Variants of a nanobody against a cupin domain-containing protein

The target is a cupin domain-containing protein with the sequence: MHTISAHQLPIVLQDGEFELRMREEGDMIVNFVKMPAGANFVEPFSHLDGGRCQCPHYGYVLKGRIYTDSEAGRQTYNAGDVFYWAPGHVPGAIDDSEYVDFAPKAEFLELIDGVRKAMGG

The starting binder, a nanobody numbered sequentially rather than by an antibody scheme, has the sequence: QVQLVESGGGLVQPGGSLRLSCAASGFTISKYLMIWVRQAPGKGPEWIAYIYFDEAIIRDDSTKGRFTISRDNAKNTLYLQMTSLKPEDTALYYCARRSFLLTGSSYRGPGTQVTVSS

Backbone model:
Amino acid sequence: MHTISAHQLPIVLQDGEFELRMREEGDMIVNFVKMPAGANFVEPFSHLDGGRCQCPHYGYVLKGRIYTDSEAGRQTYNAGDVFYWAPGHVPGAIDDSEYVDFAPKAEFLELIDGVRKAMGG
Amino acid sequence: QVQLVESGGGLVQPGGSLRLSCAASGFTISKYLMIWVRQAPGKGPEWIAYIYFDEAIIRDDSTKGRFTISRDNAKNTLYLQMTSLKPEDTALYYCARRSFLLTGSSYRGPGTQVTVSS
């Protein structure tokens, strides 16, 4: 039995005011995301299949408004929403936003490695 | 106000060395992907090196082993150490702050000229 507090976790991906903090928890990754208005993952996901993340996410919006783009179009999520992002999504932020999500460890770590490689390309 | 100011360029003979500096103000360079770009006359810009966290990469094969990118977080300054300089290294060298998530957040400095000539 323990808690996970975002402010005590190291930043593992950063771009100015964007911050990703993560913790491995068994077979899952817990992610705390700070995502400023107008930020999106189009460029970081450019090397993925179809330019979209295939890792499923379950999460909760703490602040602001975020969205996902997929083949089904855009869906928006407000503060207080619990969400599920099926494979094939690209997230972004409409407003300065914060959310927590839970993803399978192996798929998420592979995703982050790909994002870091895309930042170099 | 975001500013990047390069220095350390100049005229140097083939085989010589220079260290370019990029002083940053208005932001913390360790929070961004920082890059060196060069542009020779009549050519497009060439992204030669980047540093992110503590990962320093020379992208351009022709400068591997001769160029090193680094930064000093306490001074908020980016460096490019160049050795074994060749005439084909003649270019305007500038540093840039790249954003990969934020629309319109890229900034560059005015650059510093490096001329490699006898």

All structures and binding outcomes here are computed predictions, with no measured affinities behind them.

Binding to the target under Arg98Tyr, in the binder's CDR3, is predicted to be impaired relative to the starting design, which serves as the template. Arg98 forms a salt bridge with target Glu43 and a hydrogen bond to the backbone of target Met119. Tyrosine packs against Glu43 and hydrogen-bonds to it, but the charge pair and the Met119 bond are lost, as is the bond from binder Arg59 to the backbone of target Gly120. A neutral partner seems to suit Glu43 less well, and Arg98 is retained.

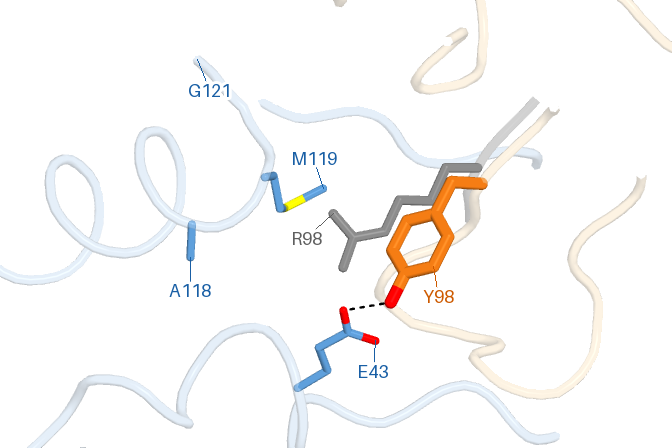
Arg98Tyr with target Glu43, Ala118, Met119 and Gly121; the old side chain is gray, the new one orange and target residues blue. Here and below, any dashes link polar atoms that lie close in one sampled model; the discussion ignores those that don't recur across predictions.

The Thr103Tyr variant is expected to bind about as strongly as the template. Thr103, further along CDR3, has no stable contact with the target, and tyrosine only grazes target Gly38. The large ring apparently finds little to rest against, and the template is unchanged.

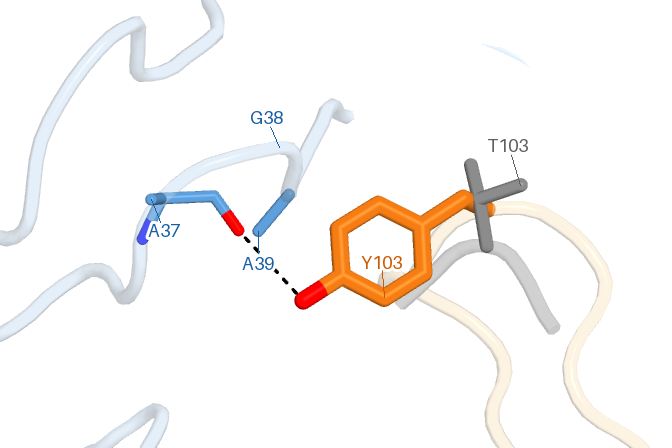
Thr103Tyr with target Ala37, Gly38 and Ala39.

With Arg98Asp in place, the target is predicted to be engaged far worse than by the template. No reliable bound arrangement emerges, so the new contacts cannot be described. Aspartate would put a short, negative side chain where arginine pairs with target Glu43, plausibly turning attraction into repulsion. The replacement is dropped.

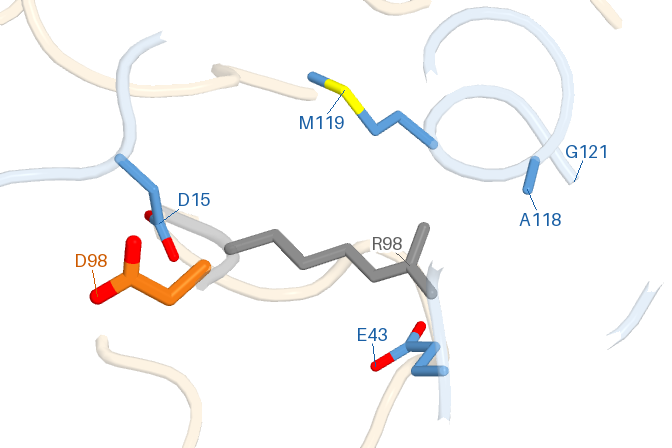
Arg98Asp laid onto the template's pose, with target Asp15, Glu43 and Met119.

Thr103Pro in the binder, when compared with the template, produces tighter predicted binding. Where threonine has no lasting contact, proline merely brushes target Gly38 and Asn40, which hardly explains the gain. Its ring restricts the backbone and may hold CDR3 in a shape suited to the target. This variant becomes the template.

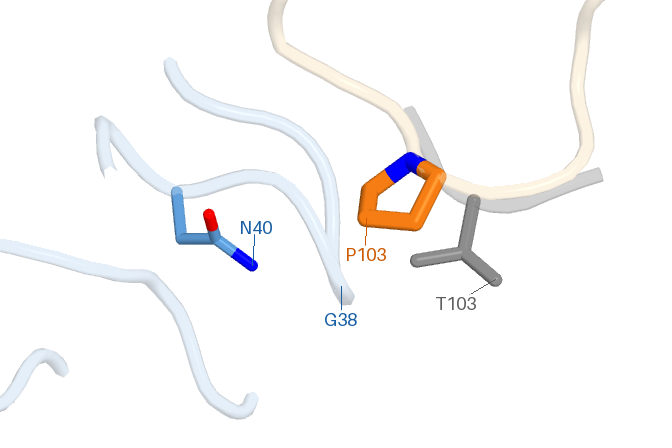
Thr103Pro with target Gly38 and Asn40.

Modelled binding under Ser99Lys, also in CDR3, is impaired. Ser99 hydrogen-bonds to target Asp15, whereas lysine makes only slight contact with target Glu43 and forms no salt bridge with either acid. A backbone hydrogen bond to Asp15 shifts from binder Phe100 to Leu102, and binder Phe53 loses its packing on target Ile11 and Val12. The long side chain appears to unsettle the fit despite its complementary charge, and Ser99 stays.

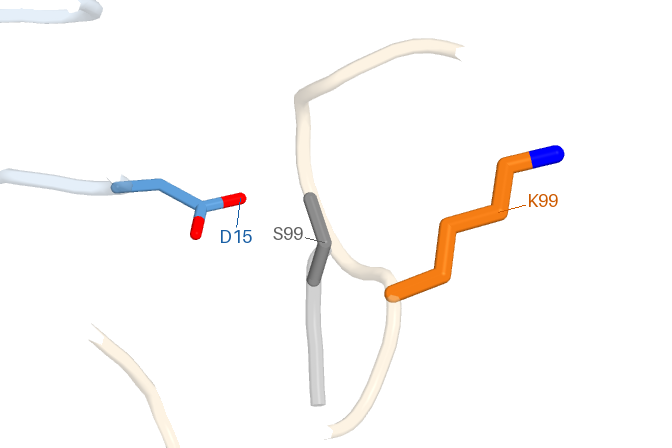
Ser99Lys with target Asp15.

The Ser99Gly variant is predicted to bind less strongly than the template and is set aside. Without a side chain, glycine gives up the serine's hydrogen bond and only skims target Asp15 and Glu43. Binder Leu102 gains a backbone bond to Asp15, but binder Lys31 no longer packs against target Gly16. The lost side-chain contact, perhaps with added loop flexibility, is the likely cost.

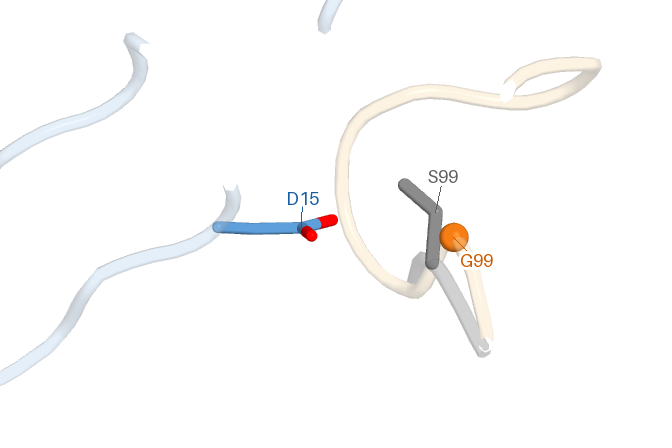
Ser99Gly with target Asp15.

With Ser99Phe in place, the target is expected to be engaged far worse than by the template. The hydrogen bond again gives way to marginal contact with target Asp15 and Glu43, and binder Lys31 again loses its packing on target Gly16. These changes resemble those with glycine and do not explain the larger penalty, though a bulky ring may be hard to accommodate beside two acids. The template keeps serine.

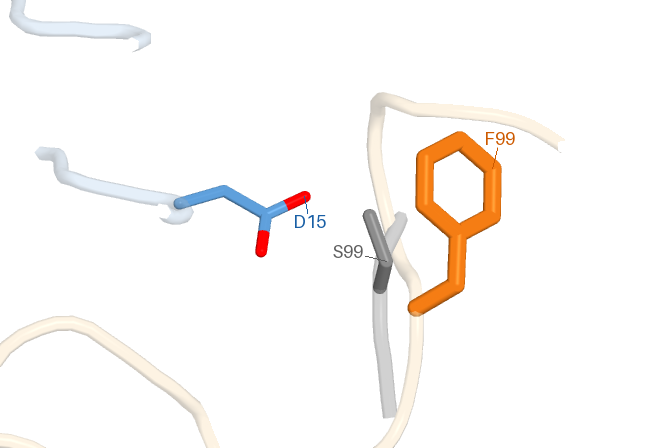
Ser99Phe with target Asp15.

Tyr52Asn + Leu101Phe + Leu102Met, when compared with the template, produces looser predicted binding. In CDR2, Tyr52 hydrogen-bonds to the backbone of target Gln14 and rests on target Met119, while asparagine here holds no persistent contact. In CDR3, Phe101 keeps the leucine's backbone bonds and its packing against target Asp15, Phe18, Phe41 and Pro44, and adds Met119. Met102 stays on target Ala39 but trades Pro36 for Gly38. The loss cannot be assigned to any one replacement, and none is carried forward.

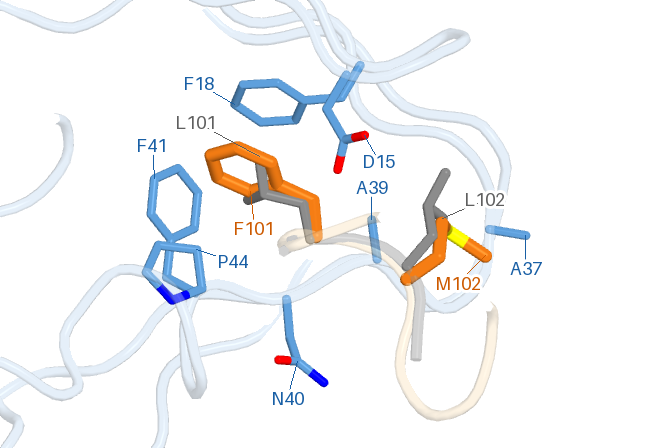
Leu101Phe + Leu102Met with target Asp15, Phe18, Ala39, Phe41 and Pro44.

Binding under Tyr52Leu is computed to be impaired. Leucine preserves the packing against target Met119 but has no hydroxyl to bond with the backbone of target Gln14, and neighbouring binder Phe53 loses contact with target Ile11. Nonpolar contact with Met119 thus seems insufficient to make a residue suitable here, although the cause of the penalty is uncertain. Tyr52 remains.

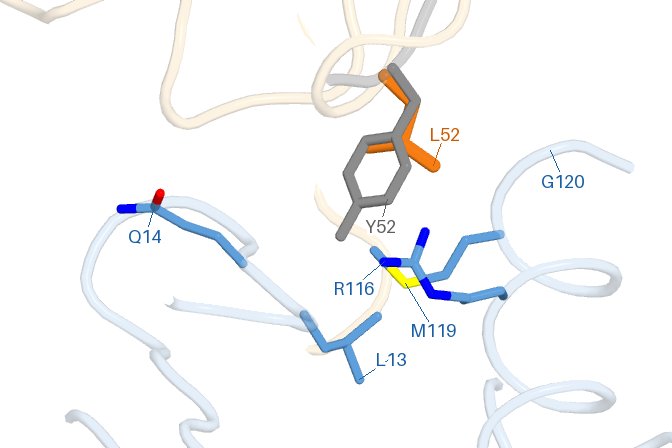
Tyr52Leu with target Leu13, Gln14, Arg116 and Met119.

The Phe53Ala variant is expected to bind about as strongly as the template. The CDR2 phenylalanine lies across target Ile11, Val12, Leu13 and Gln14, and alanine maintains none of these contacts, while binder Leu102 picks up target Gly38. The ring therefore appears to contribute little, despite the surface it covers. The template is unchanged.

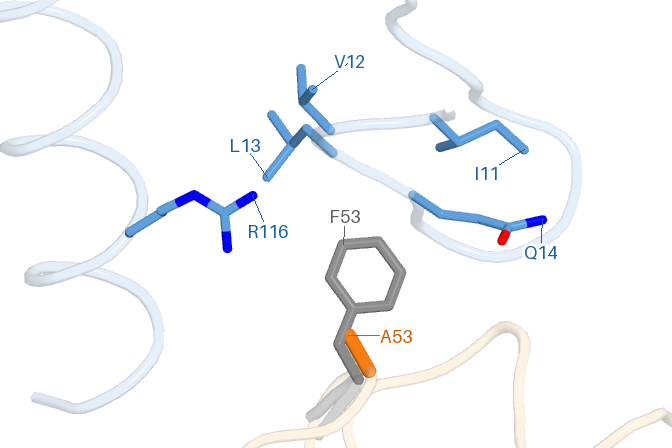
Phe53Ala with target Ile11, Val12, Leu13 and Gln14.

With Tyr52Pro in place, the target is predicted to be engaged about as well as by the template, which is retained. Proline loses both the bond to target Gln14 and the packing on target Met119, so neither is indispensable, and the missing bond alone cannot explain the leucine result. Binder Leu101 gains packing against target Asn40 and Met119, which may compensate.

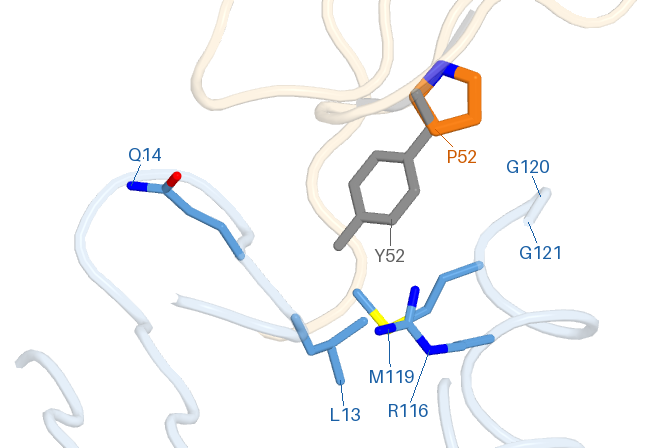
Tyr52Pro with target Gln14, Met119 and Gly120.

Arg98Asn + Ser99Arg + Pro103Asn, when compared with the template, produces far looser predicted binding. The variant cannot be placed on the target with confidence. It removes the side chains that pair with target Glu43 and Asp15, together with the proline near target Gly38 and Asn40. Their separate effects are unresolved, but an arginine one position along does not rescue the combination, which is discarded.

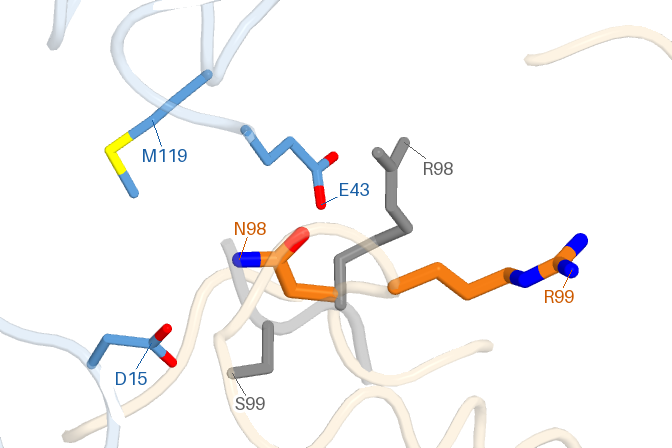
Arg98Asn + Ser99Arg laid onto the template's pose, with target Asp15, Glu43 and Met119.

Predicted binding under Ser99Thr is essentially preserved. Threonine packs against target Asp15 in place of the serine's hydrogen bond, and binder Leu102 loses contact with target Pro36. Taken with lysine, glycine and phenylalanine, this suggests that position 99 needs a small side chain in close contact with Asp15 more than that particular bond. The template keeps Ser99.

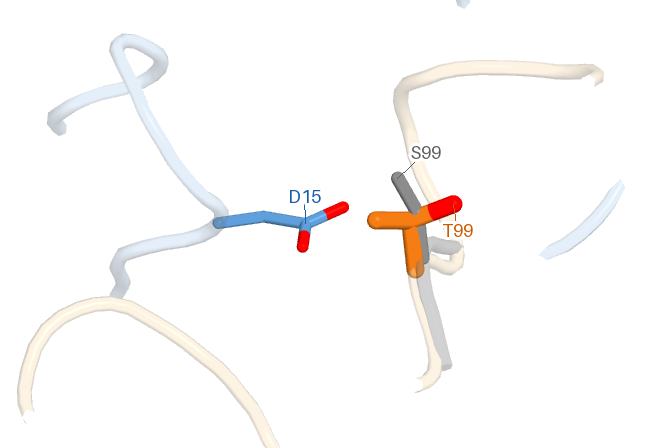
Ser99Thr with target Asp15.

The Arg98Pro + Phe100Tyr + Leu102Gln variant is predicted to bind far less strongly, and it yields no dependable model of the complex. In the template, Arg98 pairs with target Glu43, Phe100 lies against target Glu43, Pro44, Ala118 and Met119, and Leu102 covers target Pro36 and Ala39. Loss of the positive charge would fit the other results at position 98, and proline may also distort the loop, but no replacement is isolated. The template stands.

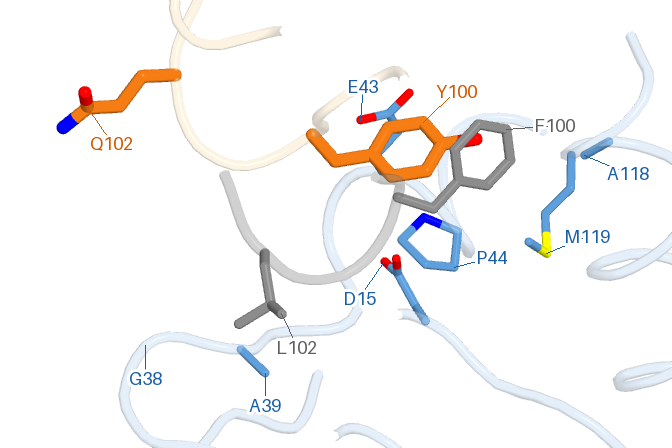
Phe100Tyr + Leu102Gln laid onto the template's pose, with target Ala39, Glu43, Pro44 and Met119.

With Leu33Met in place in CDR1, the target is predicted to be engaged better than by the template. Leucine scarcely reaches target Met119, whereas methionine packs against it, and binder Arg98 regains the hydrogen bond to that residue's backbone seen in the starting design. The longer, unbranched side chain plausibly closes a small nonpolar gap. This variant, carrying Met33 and Pro103, becomes the template.

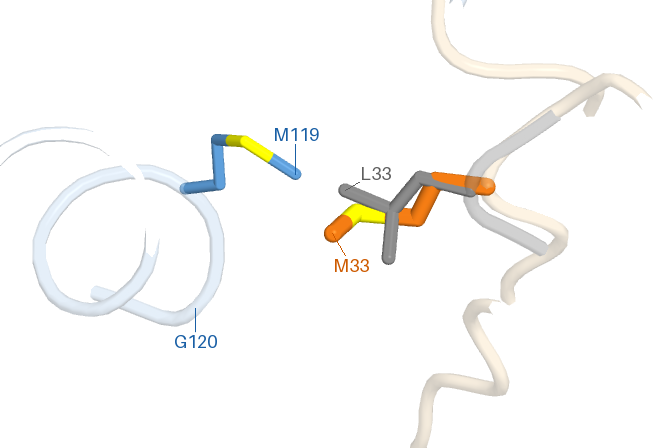
Leu33Met with target Met119 and Gly120.

Tyr52Asn + Glu55Gly + Leu102Gln, when compared with the template, produces tighter modelled binding. Asn52 exchanges the tyrosine's contacts with target Gln14 and Met119 for a hydrogen bond to the backbone of target Gly120, to which binder Tyr50 now also bonds. Gln102 retains the leucine's packing on target Pro36 and Ala39 and adds a hydrogen bond to the backbone of target Ala37. Position 55 in CDR2 has no stable contact before or after. Binder Leu101 gains packing on target Ala39 and Asn40, while binder Met33, Trp47 and Phe53 lose theirs on target Met119, Gly120 and Ile11, respectively.

Amide side chains suit exposed backbone groups, so the new bonds may account for the gain. However, Asn52 and Gln102 each also occur in a poorer combination, and the credit belongs to the set. All three replacements enter the template.

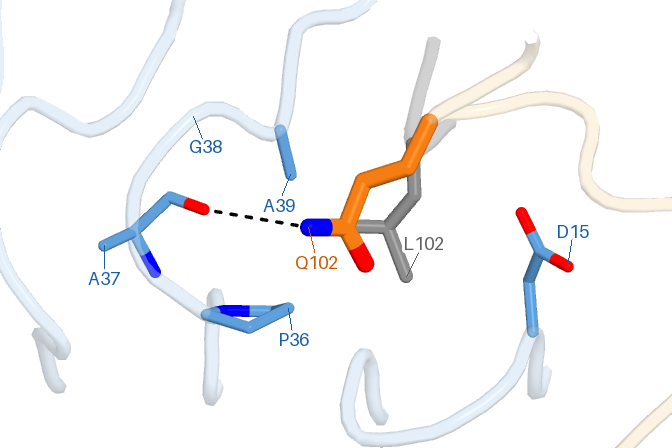
Leu102Gln with target Pro36, Ala37, Gly38 and Ala39.

Binding to the target under Arg98Lys is predicted to be roughly preserved. Lysine keeps the salt bridge with target Glu43, while binder Asn52 gains a bond to the backbone of target Met119 and binder Phe100 gains packing on target Asp15 and Glu43. Set beside tyrosine and aspartate, this points to positive charge as the main requirement at position 98. The template retains arginine.

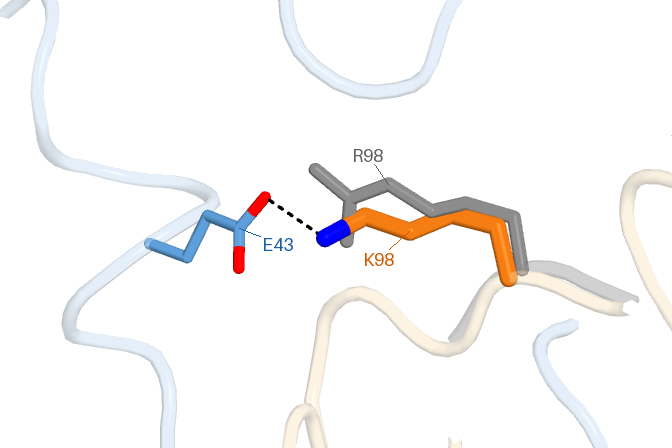
Arg98Lys with target Glu43.

The best design overall carries Leu33Met + Tyr52Asn + Glu55Gly + Leu102Gln + Thr103Pro. It is predicted to bind far better than the starting design, and its interface is modelled with confidence.

Its sequence is: QVQLVESGGGLVQPGGSLRLSCAASGFTISKYMMIWVRQAPGKGPEWIAYINFDGAIIRDDSTKGRFTISRDNAKNTLYLQMTSLKPEDTALYYCARRSFLQPGSSYRGPGTQVTVSS

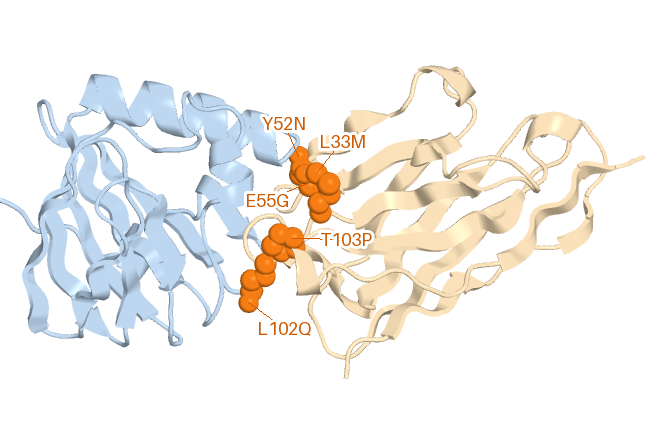
The whole final complex, with the target pale blue, the binder pale orange and the side chains that differ from the start as orange spheres.

The predictions favor a binder whose interface is carried by CDR3, with arginine or lysine at position 98 facing target Glu43 and serine or threonine at position 99 against target Asp15. In the best design, binder Phe100 and Leu101 both bond to Asp15 through their backbones and pack against target Met119. Leu101 also forms a backbone bond with target Asn40 and occupies the nonpolar patch of target Phe18, Phe41 and Pro44. Hydrophobic residues therefore look appropriate at 100 and 101, though neither is varied alone. Proline is favored at 103, possibly for loop shape, and methionine at 33, although its packing on Met119 does not persist in the best design. Binder Asn52, Gly55 and Gln102 are favored as a group, with the two amides bonding to the target backbone at Gly120 and Ala37. The ring at binder position 53 appears dispensable.

The predictions disfavor removing or, especially, reversing the charge at binder position 98, placing glycine or a long or bulky side chain at 99, and placing leucine at 52.